# A nanobody against ClpS

The target is the ATP-dependent Clp protease adapter protein ClpS from Verrucomicrobiota.

Target sequence: MNAVDAPAHEGQTRTKKKSDKPWQVVVLDDPVNLMEYVSRVLTNIFGFSTEKAKELMMAVHQKGRAVVWVGNREKAEMYVNQLHSAQLHATLDRAE

Starting nanobody, numbered sequentially along the chain: EVQLVESGGGLVQAGGSLRLSCVASGIIYSMENMAWYRQPPGNERDWVATILGSDTTYADSVKGRFTVSRDNAKNTLYLQMNSLEPEDTATYYCWDPTRQIWGQGTLVTVSS

Structure prediction before any mutation:
């Protein structure tokens, strides 16, 4: 709806780059999981410090989502699979 | 509040090297999960590299020439750029994906 730059969805499609477009690993909020558990999973999978894991957990809780990693598809898929194995809700998005 | 500030850009001849720095300020800050991006003149911002703990991942266009590293004691992220080519000319940004914070950028110009 936003003409600023119009949802020129059309124009944006034309500007996509193929080989350097990264993938983002995104953790999503889930009303079932305890915040302490989410923080521990993030530390276990990504090796974040306690402080970084708490920041990410708070972002998931407050904003519904947090990007936890960005890079190539193969590693992004690996991380999403590990998050799913820990029963967290996670998805893979293309960053532009 | 946290701010990221890049430095180290400048003019360099093709084949040369530069090291960029990105310093974080503010209350306790962790550089464990950071990325470098670059924006060539007139183009969109492209991903360059990611560091997560000790694990590094690079875009194909820079692999083997660029190395990302981190000095936790100084709260500083580095990008060592070797064998520079004119196509590497861009404004380089550090990015914190978890807080979604960009730095101001530092311009690198590679002359042929």

The structures and binding outcomes here are all computed predictions, with no measurements behind them.

## The CDR loops along the target's strand

The first candidate carries N33Y in CDR1, and computed binding goes down. The binder's N33 rests against the target's F48 and hydrogen-bonds to the backbone of V68, in a strand. With tyrosine, no reliable pose emerges. The ring may be too bulky for this spot, so N33 stays.

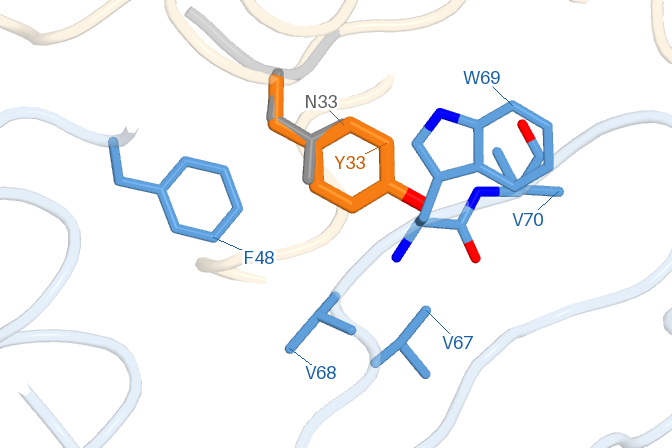
N33Y laid onto the earlier pose near target F48 and V67 to V70, with the old side chain gray, the new one orange and target residues blue. In every panel, a dashed line is a polar contact in that particular model; the text goes by what most predictions agree on, which may be fewer bonds.

With G53N in CDR2, computed binding goes up. The glycine has no lasting contact with the target, whereas asparagine hydrogen-bonds to the backbone of the target's F46. A short, neutral amide suits an exposed backbone group, and the new bond probably accounts for the gain. This becomes the best design so far.

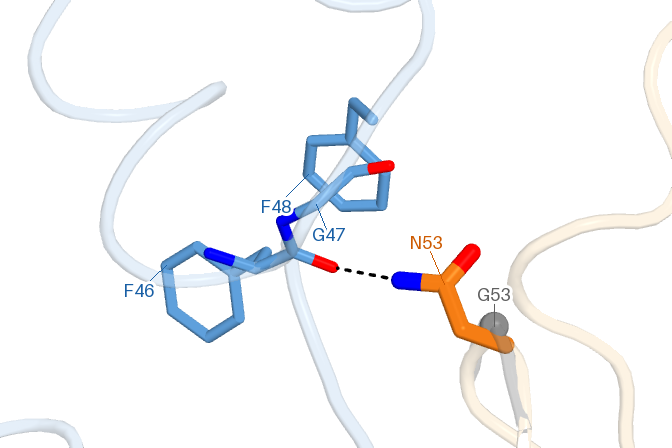
G53N beside target F46, G47 and F48.

T50R, also in CDR2, sends computed binding sharply down. The binder's T50 sits against the target's W69 and V70 and hydrogen-bonds to the V70 backbone. The arginine candidate has no dependable pose, perhaps because a long, charged side chain cannot fit where threonine lies so close to the strand.

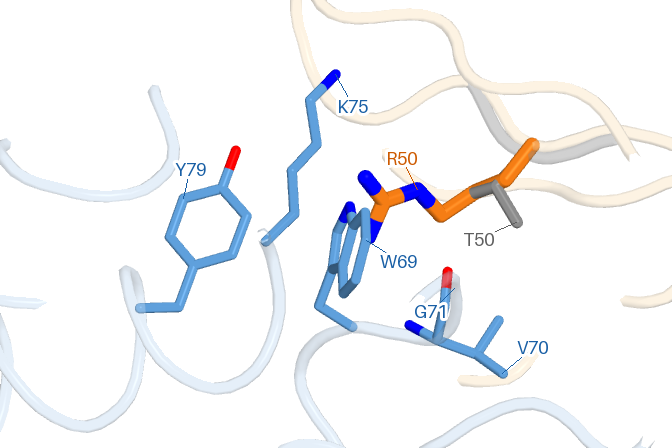
T50R laid onto the earlier pose, with target W69, V70, G71, K75 and Y79.

In CDR3, P97H brings a large drop in computed binding. The proline touches the target's V70, and with histidine the complex cannot be placed with confidence. Proline offers a compact nonpolar surface and restrains its own loop, and either property could be what is missed.

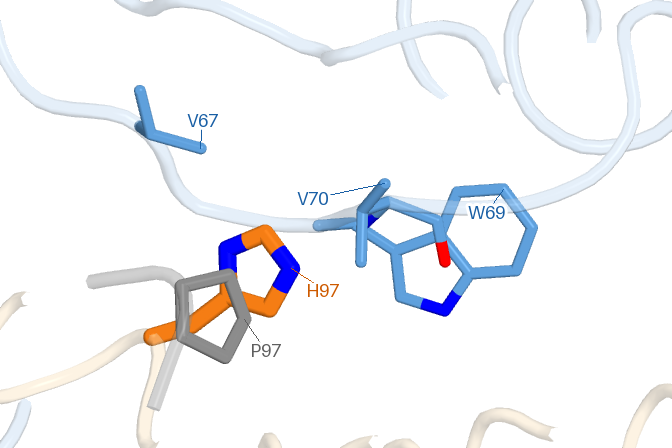
P97H laid onto the earlier pose near target V67, W69 and V70.

The next candidate tries N53E, and computed binding falls steeply. The asparagine's bond to the target's F46 backbone gives way to an uncertain pose. Glutamate is longer, is charged and normally cannot donate a hydrogen bond, so it may be a poor partner for backbone carbonyls. The design keeps N53.

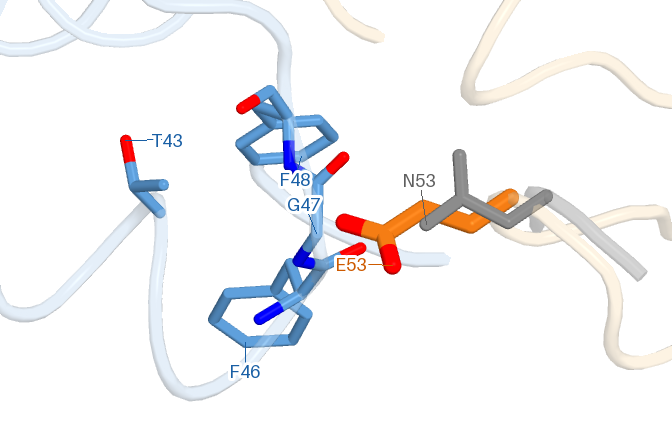
N53E laid onto the earlier pose beside target T43, F46, G47 and F48.

## Beside the helix carrying K52 and E55

Computed binding goes up with R99H in CDR3. The arginine lies against the target's E55 and forms a salt bridge with it, but also sits near the like charge of K52. Histidine, shorter and mostly neutral, hydrogen-bonds to E55 without that close pairing of positive charges.

Elsewhere, the binder's D96 loses a salt bridge to K52, its T57 loses contact with N72, and its P97 comes away from V70. Relief of repulsion may outweigh these losses, though the contacts alone do not settle it. R99H joins G53N in the best design so far.

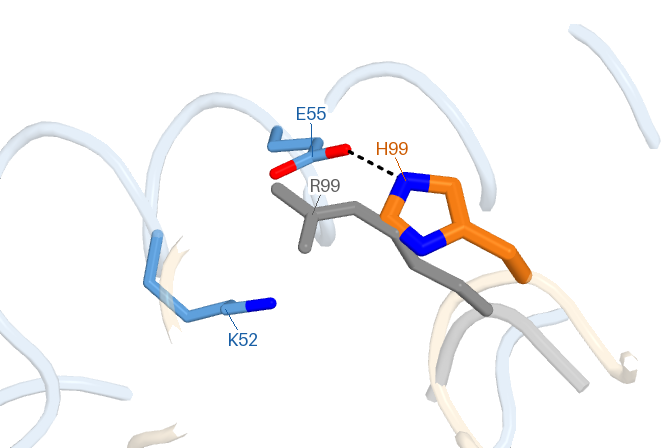
R99H with target K52 and E55.

S30T in CDR1 leaves computed binding about level. The serine only grazes the target's K52, and threonine makes no persistent contact. This position seems too peripheral for an added methyl group to matter, and S30 is retained.

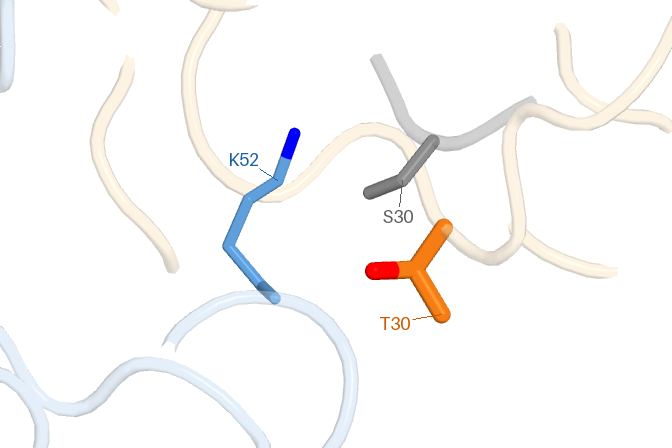
S30T near target K52.

## The surface from F48 to V70

For A35F, at the end of CDR1, computed binding is far lower. The binder's alanine just brushes the target's V70, and phenylalanine yields no trustworthy pose. A light contact need not mean spare room, and the ring probably crowds the strand or neighbouring binder residues.

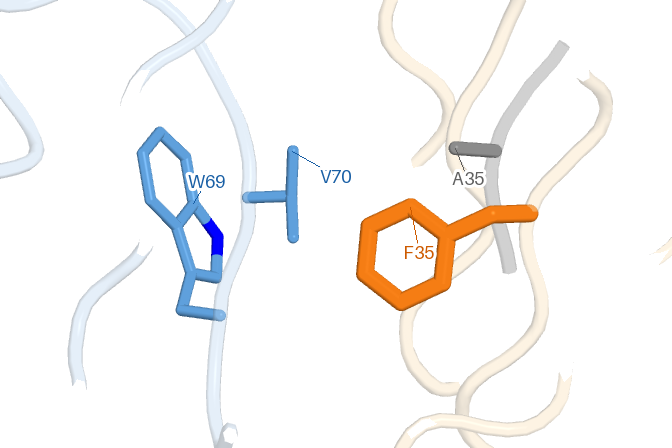
A35F near target W69 and V70.

T50N also takes computed binding a long way down. Threonine's packing on the target's W69 and V70 and its backbone hydrogen bond are replaced by an unresolved pose. Asparagine is fairly small and can hydrogen-bond, so those properties alone seem insufficient. The exact placement of threonine's hydroxyl and methyl groups may be what counts.

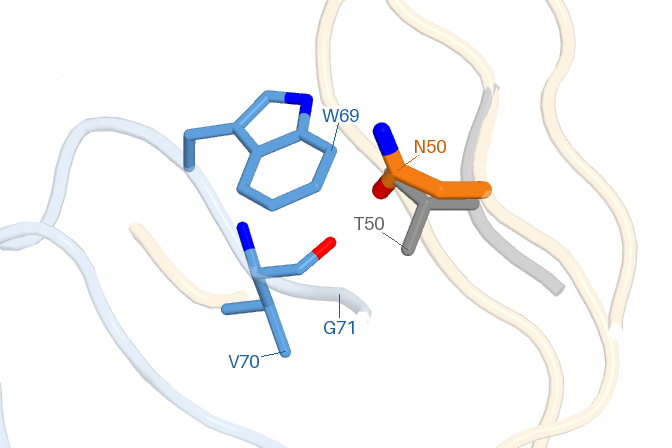
T50N against target W69, V70 and G71.

The candidate with N33L raises computed binding. Asparagine touches the target's F48 and bonds to the V68 backbone. Leucine gives up that bond but packs against F48, V68 and W69. These are largely nonpolar neighbours, and covering them with a medium-sized aliphatic side chain appears to be worth more than the polar contact. The best design so far is now N33L+G53N+R99H.

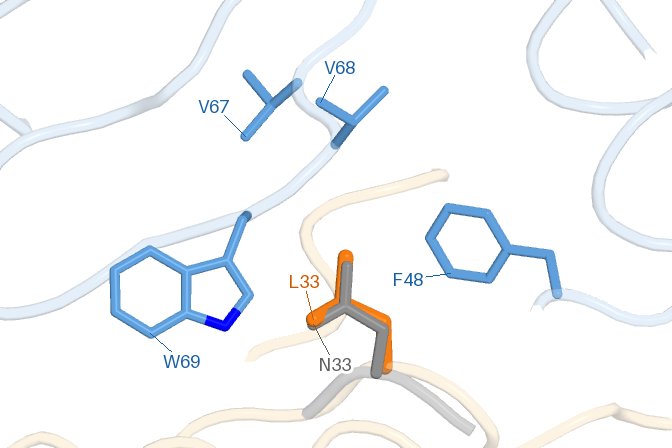
N33L among target F48, V67, V68 and W69.

With T50F, computed binding drops heavily. Phenylalanine still touches the target's W69 and V70, but it cannot make threonine's hydrogen bond, and the nanobody shifts. The binder's L33 and L52 both lose W69, and its framework residue W47 loses N72. Taken with arginine and asparagine, this suggests that the site needs both threonine's compact shape and its hydroxyl.

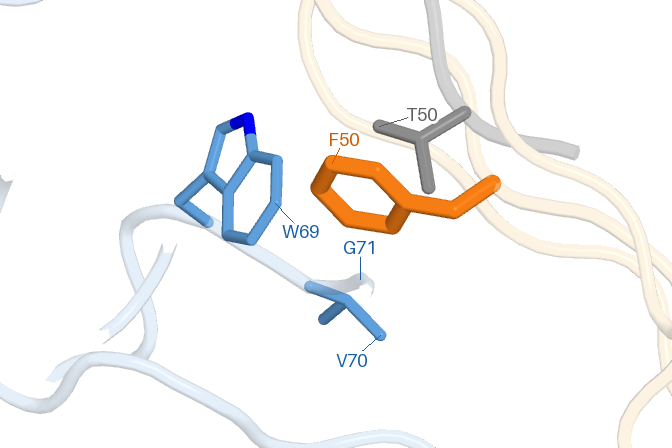
T50F against target W69, V70 and G71.

L33W pushes computed binding far down. Tryptophan keeps leucine's contacts with the target's F48, V68 and W69 and reaches L56 and V67 as well. In CDR2, however, the binder's T50 loses its packing on V70, while L52 and T57 lose W69. The large ring seems to gain its own contacts by wedging its neighbours away, which would fit the earlier result with tyrosine.

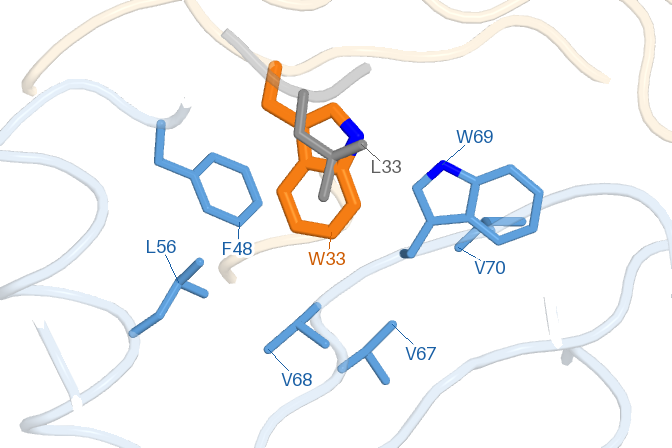
L33W among target F48, L56 and V67 to V70.

Computed binding holds roughly steady with L33I. Isoleucine retains the target's F48 and W69, though it lacks leucine's contact with V68. Size and nonpolar character seem to matter more here than where the side chain branches. Leucine stays in the best design so far.

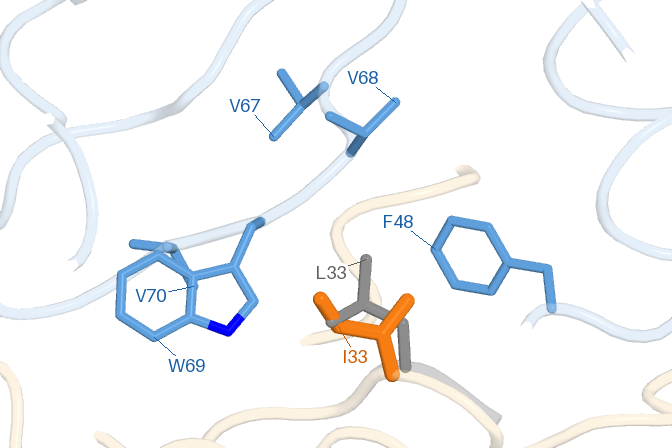
L33I beside target F48 and V67 to V70.

## Polar contacts at S49 and K75

E32V in CDR1 lowers computed binding. The binder's glutamate hydrogen-bonds to both the backbone and the side chain of the target's S49, and lies against S49 and K52. Valine touches only F48. Nearby, the binder's N53 regains a bond to the F46 backbone, and its H99 packs on E55 as T98 loses that contact. These adjustments apparently do not make up for the lost bonds to S49.

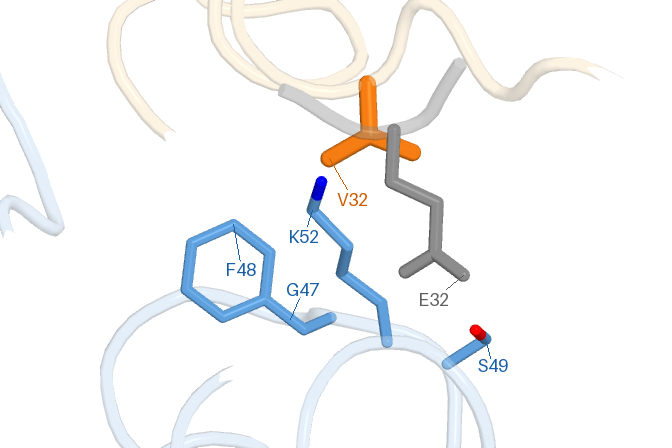
E32V near target G47, F48, S49 and K52.

Under E32N, computed binding goes down by a wide margin. Asparagine keeps the contact with the target's K52 but makes none of glutamate's bonds to S49. New hydrogen bonds, from the binder's S30 backbone to K52 and from its N53 to the F46 backbone, do not compensate. Both replacements are shorter and uncharged, so glutamate's reach and carboxylate probably matter. The contacts do not explain why asparagine fares worse than valine.

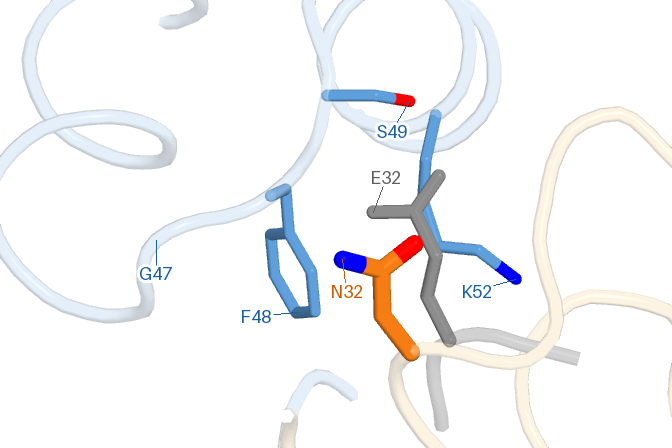
E32N near target G47, F48, S49 and K52.

D55A in CDR2 takes computed binding down. The binder's aspartate forms a salt bridge with K75 on a target helix, while alanine has no consistent contact. Losing that charge pair is the likely cause, and D55 remains.

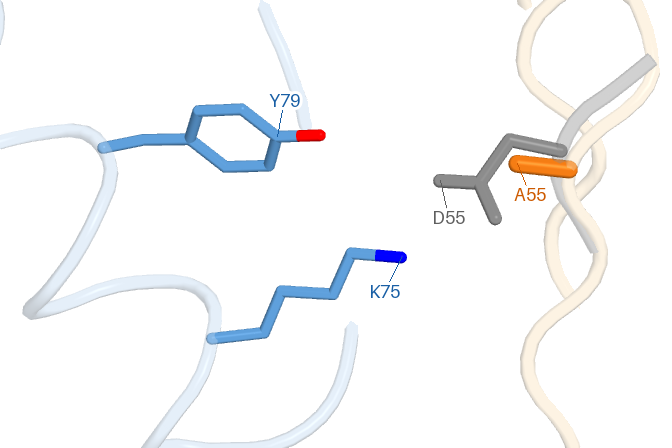
D55A with target K75 and Y79.

## The whole interface

The best design overall is N33L+G53N+R99H. Its computed binding is far above that of the starting nanobody, and its interface is predicted with confidence.

Final sequence: EVQLVESGGGLVQAGGSLRLSCVASGIIYSMELMAWYRQPPGNERDWVATILNSDTTYADSVKGRFTVSRDNAKNTLYLQMNSLEPEDTATYYCWDPTHQIWGQGTLVTVSS

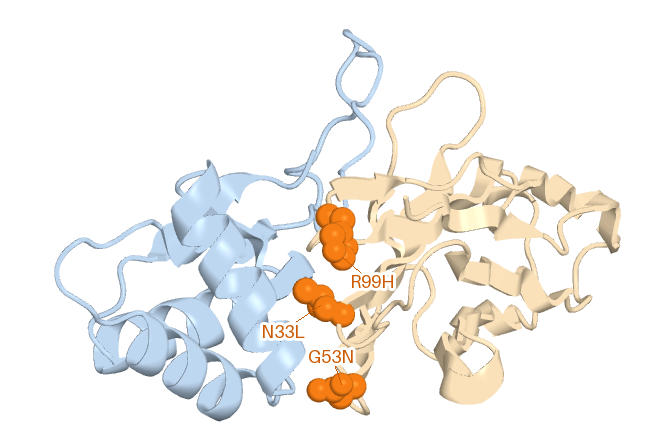
The final complex, with the target pale blue, the binder pale orange and the side chains that differ from the start as orange spheres.

The predictions favor a close, mostly nonpolar fit over the target's F48 and its V68 to V70 strand. Binder position 33 does best with leucine or isoleucine, and position 50 with threonine, which both packs on the strand and bonds to its backbone. The binder's W47, L52, T57 and W95 extend this contact surface, although no candidate tests them directly.

Around that core, the predictions favor well-matched polar side chains on the binder: glutamate at 32 for the target's S49, and aspartate at 55 for K75. Asparagine suits 53, where it bonds to the target's backbone, at G47 in the final model. Histidine is preferred to arginine at 99, where it meets E55 while the neighbouring T98 bonds to K52.

The changes to avoid in the binder, on these predictions, are aromatic rings at 33, 35 and 50, replacement of T50 or P97, glutamate at 53, and removal of the carboxylates at 32 and 55. Added contacts appear to help only when the rest of the nanobody can stay seated against the strand.